Nanobody swaps against a YafQ-family toxin

The target was a bacterial toxin of the YafQ family, from a type II toxin-antitoxin system, and the binder was a nanobody of 124 residues. Everything in this talk, structures and binding outcomes alike, was computed rather than measured at the bench. Residues were numbered sequentially along each chain.

Target sequence: MLKPEFTGQFKKDYKRAVKRGCKPEKLEEVITLLCEEKPLPEKFRDHQLQNSRNYKGMRECHIEPDWLLIYRIEAERLVLELIRTGTHSDLF

Starting nanobody: QVKLEESGGGSVQTGGSLRLTCAASGRTSSLQEMGWFRQAPGKEREFVSGIRLGSGTTGYADSVKGRFTISRDNAKNTVDLQMNSLKPEDTAIYYCAASAIPLGDFEEEHFSYWGQGTQVTVSS

Here is the predicted structure of the unmutated complex.
Amino acid sequence: MLKPEFTGQFKKDYKRAVKRGCKPEKLEEVITLLCEEKPLPEKFRDHQLQNSRNYKGMRECHIEPDWLLIYRIEAERLVLELIRTGTHSDLF
Amino acid sequence: QVKLEESGGGSVQTGGSLRLTCAASGRTSSLQEMGWFRQAPGKEREFVSGIRLGSGTTGYADSVKGRFTISRDNAKNTVDLQMNSLKPEDTAIYYCAASAIPLGDFEEEHFSYWGQGTQVTVSS
């Protein structure tokens, strides 16, 4: 079971998403699955960001088609690091 | 999902005490914060007290500081609100709330899970 860690920027991103009408339950479901180390269903299109200069070595999934979660797993610390969330244009 | 159940509400006289309990069940391992909100008739729901489940860090609305104490039991997945020195102004429906994201600002829109509420009535 991974322990989630939330960056300050992630918290700001999250507040913005909620203000725009995004439903927190959907993001919380994905975070829970990641903490339990379960594979995400295919609909979340989870993948590694191999060519990103800003997010090198991180993963991205889609909470909804234009609602992204960028995260990293620190396996040695058993930590799920929540990096960013928001639309593609917010994050790239 | 997470289900929250409040208990311990009731009627007391001014100066009395009550202890509310919120029990969380279901997928509770992801919960990071829990808290209490209240709504008096004709008023907006307002924050009362909150607690971060990992660290035990607490927060209180100014109107209840020194009178109310929030505590947690992570083994039982419960959060209690000890309410002392109750006033008629404390009369309200008290709601338990929970979130898997520890924002710490205790804004009601940042909580995903809510109980049905328990009535607290303080008579003069």

The starting design sat mainly on two helical stretches of the target, one running through K11, Y14, K15 and V18, the other through E28, T32 and E36, with F6 on a neighbouring strand. Most of the contact came from the nanobody's CDR3. There, binder I101 packed on target F6, Y14, L27 and E28, while L103 lay on K11, Y14 and K15. Binder D105 paired its negative charge with target K15, and S99 and S112 each hydrogen-bonded to E28. Binder E109 and H110 rested against V18, with H110 also on K15. CDR1 added R27, in a salt bridge with target E36, and S30, hydrogen-bonded to T32. This was the first incumbent, and each mutant was compared with the incumbent of its moment.

The first mutant carried L103->F in CDR3. The binding call for L103->F against the target was a loss, by a plain margin, and the incumbent stayed. L103 had packed on target K11, Y14 and K15, a patch offering both an aromatic ring and the carbon chains of two lysines. For F103 the model settled on no dependable position, so its contacts could not be read. One possible reason is that the bulkier, flat ring fitted this patch less well than leucine.

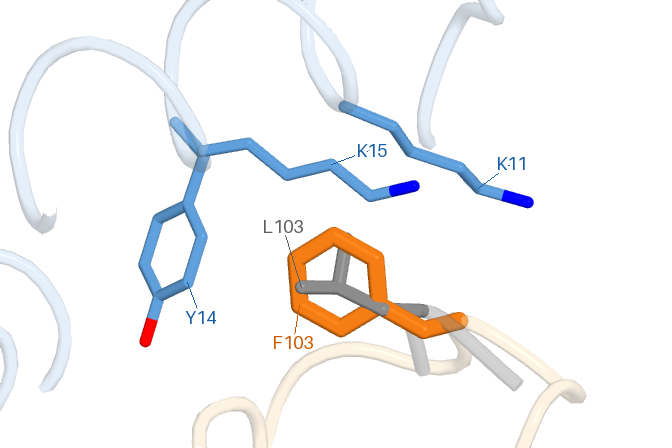
Close-up of L103->F with target K11, Y14 and K15, showing the old side chain in gray, the new one in orange and the target's residues in blue. Only one of the repeated predictions is pictured each time, with dashes for its possible hydrogen bonds; the description keeps to bonds found in a majority of the models.

Next came P102->K, one position earlier in the loop. If P102->K is tested, it should come out roughly level with the incumbent, which was therefore kept. P102 had packed on target F6, and K102 still did, perhaps through the carbon part of its long side chain. Elsewhere, binder S29 gained a hydrogen bond to E36, while H110 lost its packing on V18. The new positive charge found no acidic partner of its own.

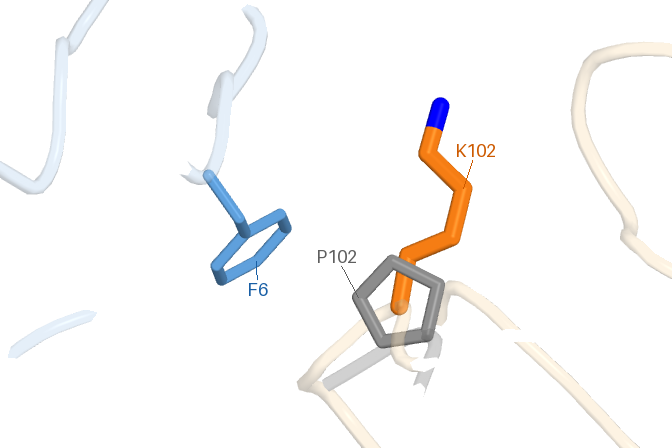
Close-up of P102->K with target F6.

The third mutant was S112->A, near the end of CDR3. Once S112->A was made, the predicted interaction with the target was greatly strengthened, and this mutant became the incumbent. S112 had hydrogen-bonded to target E28. A112 gave up that bond and packed on P24, E25 and E28 instead, while H110 gained packing on Y14 and a hydrogen bond from its own backbone to that residue. The likely reason is that a small nonpolar side chain suited the ground beside P24 better than a polar one.

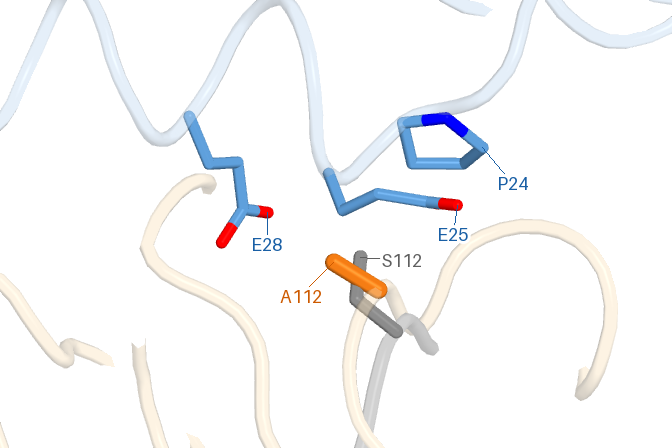
Close-up of S112->A with target P24, E25 and E28.

On that background, E109->R reversed a charge. The binding call for E109->R against the target was no real change, and the incumbent stayed. E109 had packed on target V18, and R109 did the same. Arginine removed a negative charge from a neighbourhood containing lysines, but no new charge pairing appeared, which fits the flat prediction.

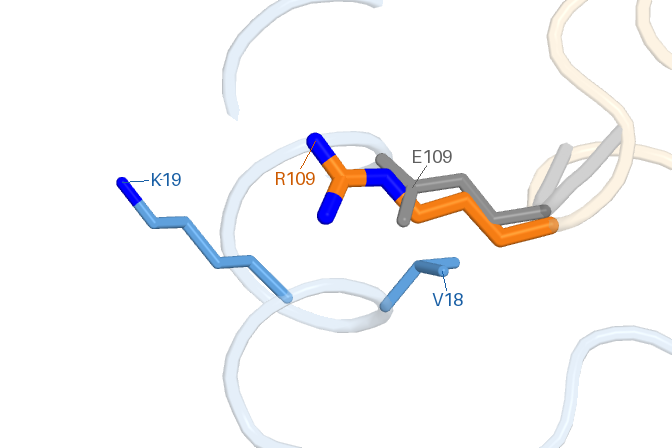
Close-up of E109->R with target V18 and K19.

Then S99->N, a swap of one polar side chain for a larger one. If S99->N is tested, it should come out behind the incumbent, so it was not carried forward. S99 had hydrogen-bonded to target E28, whereas N99 made only marginal contact there. Asparagine can also hydrogen-bond, so polarity alone did not preserve the interaction; its greater size may have been the difficulty.

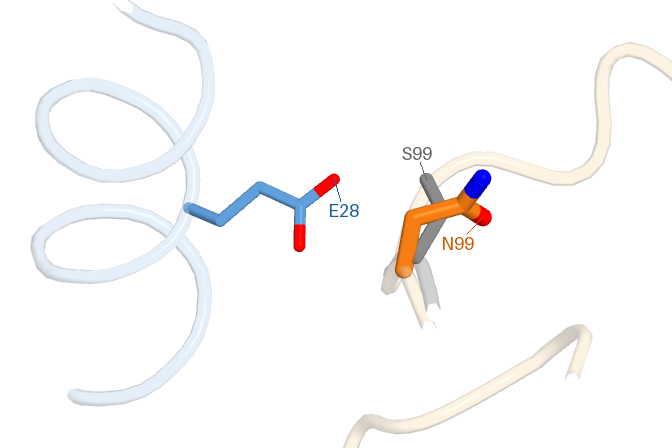
Close-up of S99->N with target E28.

A triple mutant followed: S29->D, S99->A and L103->F. Once these three swaps were made, the predicted interaction with the target was badly undermined, and the incumbent stayed. Beforehand, S29 packed on target M1, S99 hydrogen-bonded to E28, and L103 covered K11, Y14 and K15. None of the three replacements had a position the model could vouch for. Alanine cannot make serine's side-chain hydrogen bond, which may have contributed, but the damage could not be divided among the three.

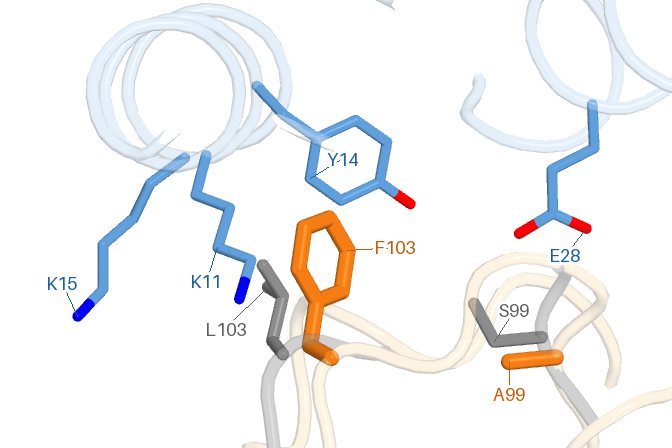
Close-up of L103->F and S99->A with target K11, Y14, K15 and E28.

Another triple took in A100->K, E109->R and H110->Y. The binding call for this trio against the target was a gain, of plain size, and the mutant became the incumbent. K100 kept A100's packing on target E28 and its backbone hydrogen bond there, and added a hydrogen bond to T32, while S30 lost its own bond to that threonine. R109 packed on V18 and now K19. Y110 kept the contacts of H110: packing on Y14, K15 and V18, and the backbone hydrogen bond to Y14. Lysine's positive charge near E28 may have helped, but no single swap can claim the gain.

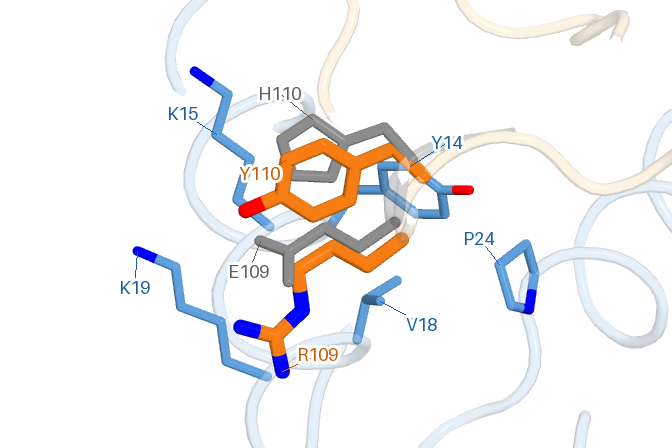
Close-up of H110->Y and E109->R with target Y14, K15, V18, K19 and P24.

The next mutant combined S99->G, A112->S and Y113->W. If this combination is tested, it should come out behind the incumbent, which remained in place. G99 lost the hydrogen bond to target E28 that S99 had made. S112 and W113 each gained one to the same residue, and S30 regained its bond to T32. Against that, A112's packing on P24 and E25 was gone, as was Y110's backbone bond to Y14. More hydrogen bonds to E28 evidently did not offset the losses in the model, though the three swaps cannot be separated.

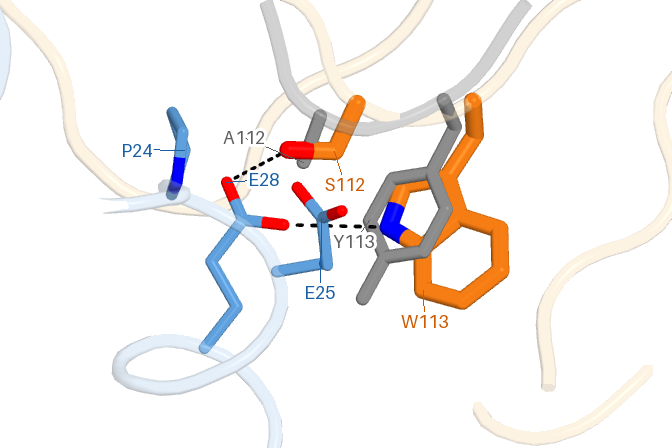
Close-up of A112->S and Y113->W with target P24, E25 and E28.

A112->K then tested position 112 alone. Once A112->K was made, the predicted interaction with the target was severely undermined, and the incumbent stayed. A112 had packed on target P24 and E25. K112 had no reliably modelled position, despite the acidic residues nearby. A plausible reading is that the long, charged side chain was too large for a place that alanine filled neatly.

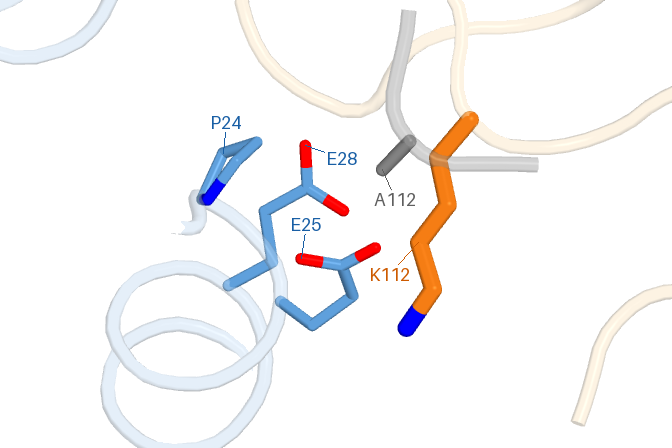
Close-up of A112->K with target P24, E25 and E28.

R109->N shortened the side chain at 109. The binding call for R109->N against the target was a loss, again a plain one, so R109 was retained. R109 had packed on target V18 and K19, while N109 only grazed V18 and P24. The shorter side chain probably offered too little surface to cover the same ground.

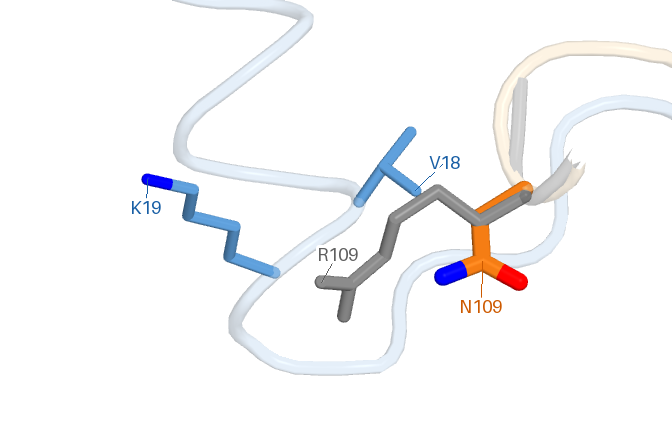
Close-up of R109->N with target V18 and K19.

D105->E changed the length of an acidic side chain and nothing else. If D105->E is tested, it should come out about level with the incumbent, and the swap was not kept. D105 had formed a salt bridge with target K15, and E105 formed one too. Keeping the negative charge appears to have been enough to hold the prediction steady.

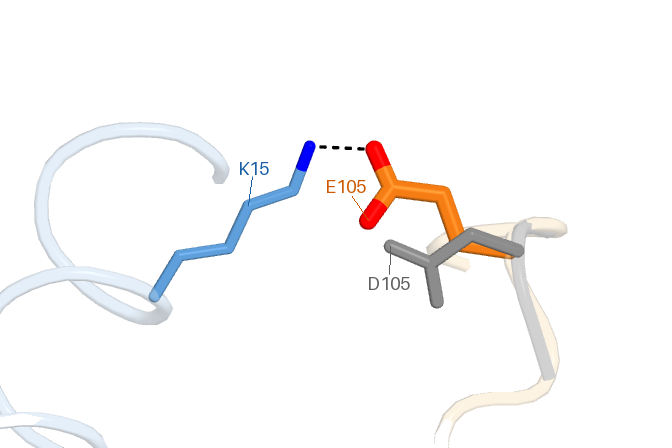
Close-up of D105->E with target K15.

In CDR1, S30->L replaced a small polar residue with a greasy one. Once S30->L was made, the predicted interaction with the target was strengthened, by a plain margin, and this mutant became the incumbent. S30 had been making only slight contact with target T32. L30 packed on M1, P4, T32 and C35, while I101 gave up its packing on I31. The inference is simple: a larger nonpolar side chain could cover a mostly nonpolar patch that serine left largely bare.

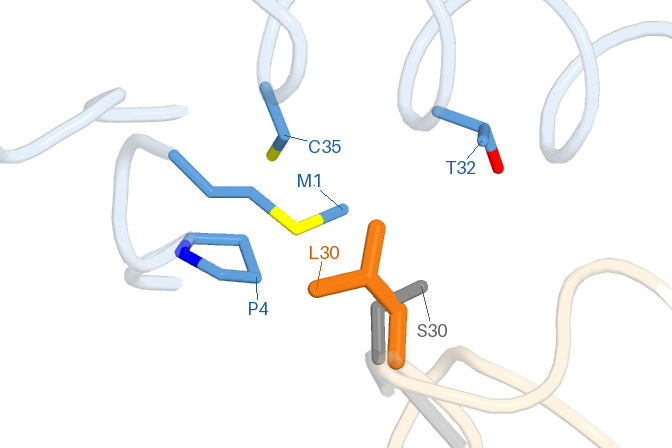
Close-up of S30->L with target M1, P4, T32 and C35.

The next mutant brought together G54->K, S99->G and L103->G. The binding call for this set against the target was a loss, and the incumbent stayed. Position 54, in CDR2, had no steady contact before or after. G99 lost S99's hydrogen bond to target E28, and G103 kept only a trace of L103's packing on Y14 and K15. P102 also lost its backbone hydrogen bond to K11. New packing by Q32 on F6 and I101 on I31, plus a hydrogen bond from Y110's side chain to the backbone of K15, did not make up the difference. Removing two side chains that touched the target is a likely cause, but their shares are unknown.

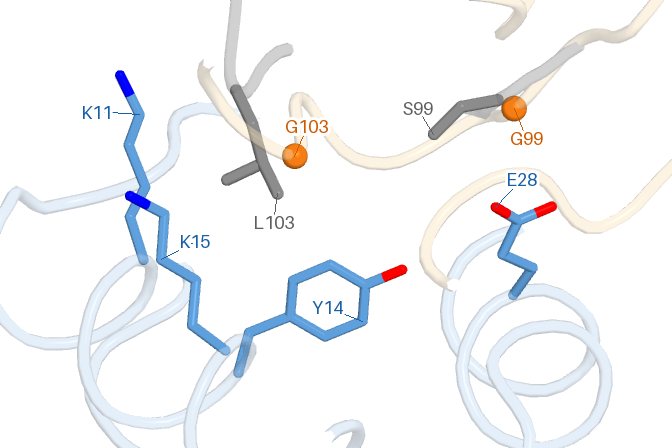
Close-up of L103->G and S99->G with target K11, Y14, K15 and E28.

S99->V came next, alone. If S99->V is tested, it should come out far behind the incumbent, which was kept. V99 barely met target E28, where S99 had hydrogen-bonded. I101, through its backbone, and Y113 both picked up hydrogen bonds to E28, and I101 also packed on I31, yet the prediction still fell heavily. Valine is nonpolar and cannot replace serine's side-chain hydrogen bond, which may explain much of the fall.

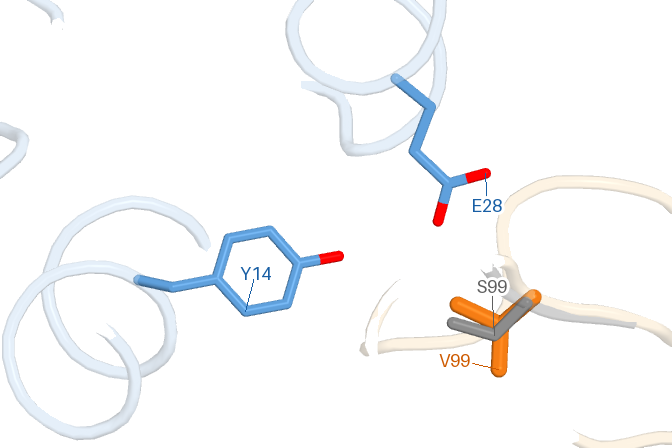
Close-up of S99->V with target Y14 and E28.

Then a triple: K100->R, Y110->F and A112->K. Once these swaps were made, the predicted interaction with the target was profoundly undermined, and the incumbent stayed. R100 kept the hydrogen bond to target T32 but lost K100's packing and backbone bond at E28. F110 still packed on Y14, K15 and V18, without the backbone bond to Y14. K112 touched only P24, where A112 had also packed on E25 and E28. S99 lost its bond to E28, and I101 came away from L27 and E28, though Q32 gained packing on F6. The bulk and charge of K112 may have contributed, as the single swap suggested, but the trio does not isolate it.

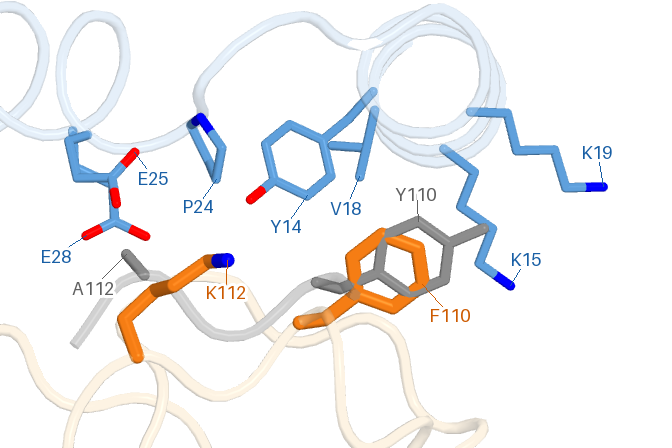
Close-up of Y110->F and A112->K with target Y14, K15, V18, K19, P24, E25 and E28.

L103->G was then tried by itself. The binding call for L103->G against the target was a loss, a plain one, and L103 stayed. L103's packing on target K11, Y14 and K15 shrank to a faint touch on K15, and P102's backbone hydrogen bond to K11 disappeared. I101 gained packing on I31. Glycine has no side chain to cover the patch, the simplest explanation for the result.

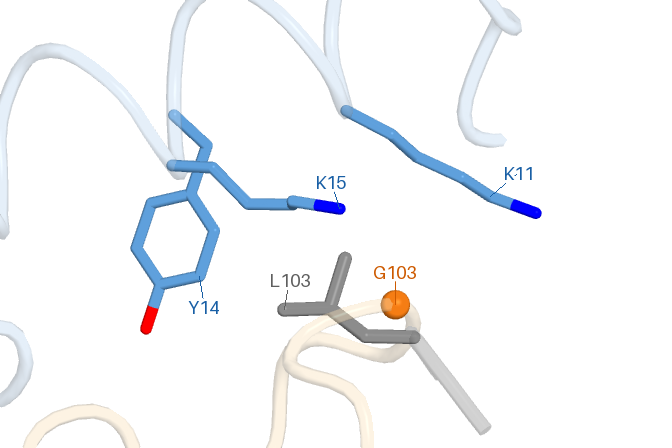
Close-up of L103->G with target K11, Y14 and K15.

G54->K also had its turn alone. If G54->K is tested, it should come out about level with the incumbent, which was left unchanged. Neither G54 nor K54 made a steady contact with the target. The one recorded difference was that I101 lost its packing on L27. With no firm role for the lysine, there was little reason to expect a shift.

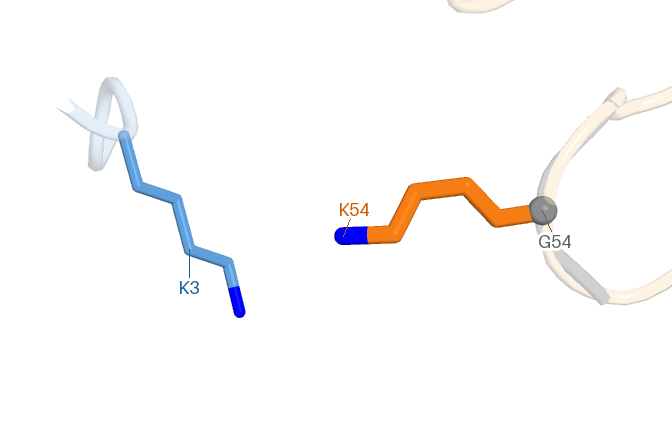
Close-up of G54->K with target K3.

A further triple held R27->N, D105->W and Y110->W. Once these were made, the predicted interaction with the target was heavily undermined, and the incumbent stayed. N27 replaced R27's salt bridge to target E36 with a hydrogen bond. W105 had no steady contact, so D105's salt bridge with K15 was lost. W110 packed on K15, V18 and K19, but gave up Y14 altogether. P102 lost its backbone bond to K11, while I101 packed on I31 and Y113 bonded to E28. Losing two charge pairings is a reasonable suspect, though Y110->W may have mattered as well.

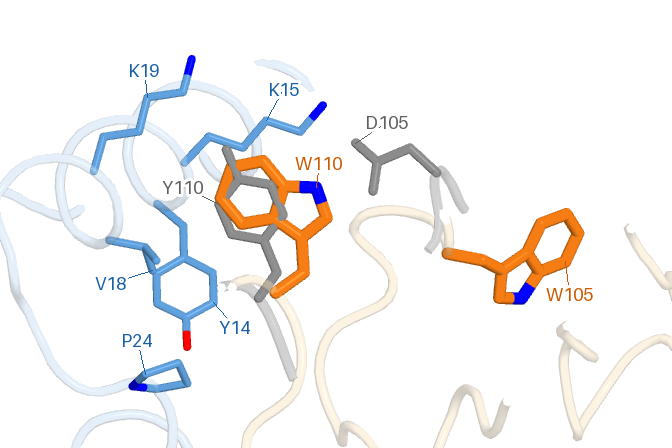
Close-up of Y110->W and D105->W with target Y14, K15, V18, K19 and P24.

A112->Y put an aromatic ring at position 112. The binding call for A112->Y against the target was a loss, and a large one, so A112 remained. Y112 packed only on target E25, losing P24 and E28. S99 lost its hydrogen bond to E28, and Y110 lost both its packing and its backbone bond at Y14. Q32 gained packing on F6, but R52 now sat near K11, like charge facing like. Tyrosine's size probably disturbed the close fit around alanine.

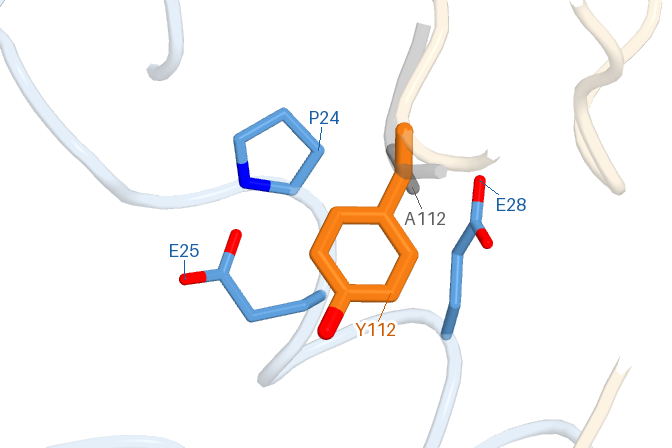
Close-up of A112->Y with target P24, E25 and E28.

That was the last mutant, and the incumbent at the close was the overall best. It carried S30->L, A100->K, E109->R, H110->Y and S112->A, and was predicted to bind far better than the starting design, with a confidently modelled interface.

Final nanobody: QVKLEESGGGSVQTGGSLRLTCAASGRTSLLQEMGWFRQAPGKEREFVSGIRLGSGTTGYADSVKGRFTISRDNAKNTVDLQMNSLKPEDTAIYYCAASKIPLGDFEERYFAYWGQGTQVTVSS

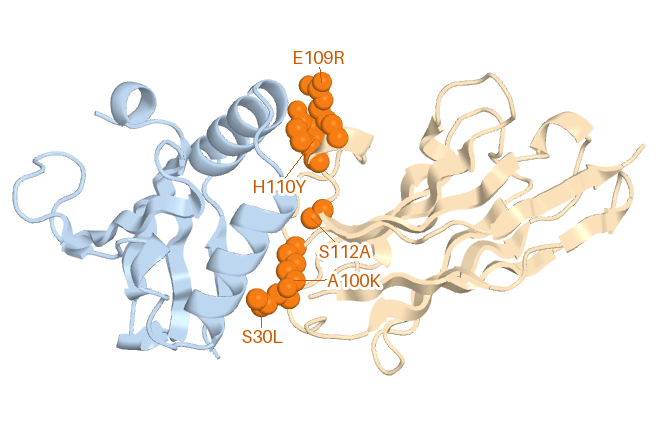
The whole final complex, with the target in pale blue, the binder in pale orange and the side chains that differ from the start as orange spheres.

So what does this target want from a binder? The predictions favor a small nonpolar residue at 112, beside target P24, E25 and E28: alanine did well, while lysine and tyrosine each fell far behind. At 99 they favor serine, hydrogen-bonded to E28; asparagine and valine both lost ground alone. At 103 they favor leucine over K11, Y14 and K15, since phenylalanine and glycine each did worse. At 30, leucine was favored over serine for the nonpolar patch around M1, P4 and C35.

An acid at 105 suits K15, and its length mattered little. At 109, arginine was preferred to asparagine for covering V18 and K19, although it merely matched glutamate when first tried. K100 and Y110 belong to a favorable combination, but their separate worth remains open, as does that of R27 facing E36. P102 tolerated lysine, and position 54 offered little leverage. Above all, the predictions advise against bulk at 112, against losing the serine at 99, and against counting new hydrogen bonds to E28 as compensation for lost packing elsewhere.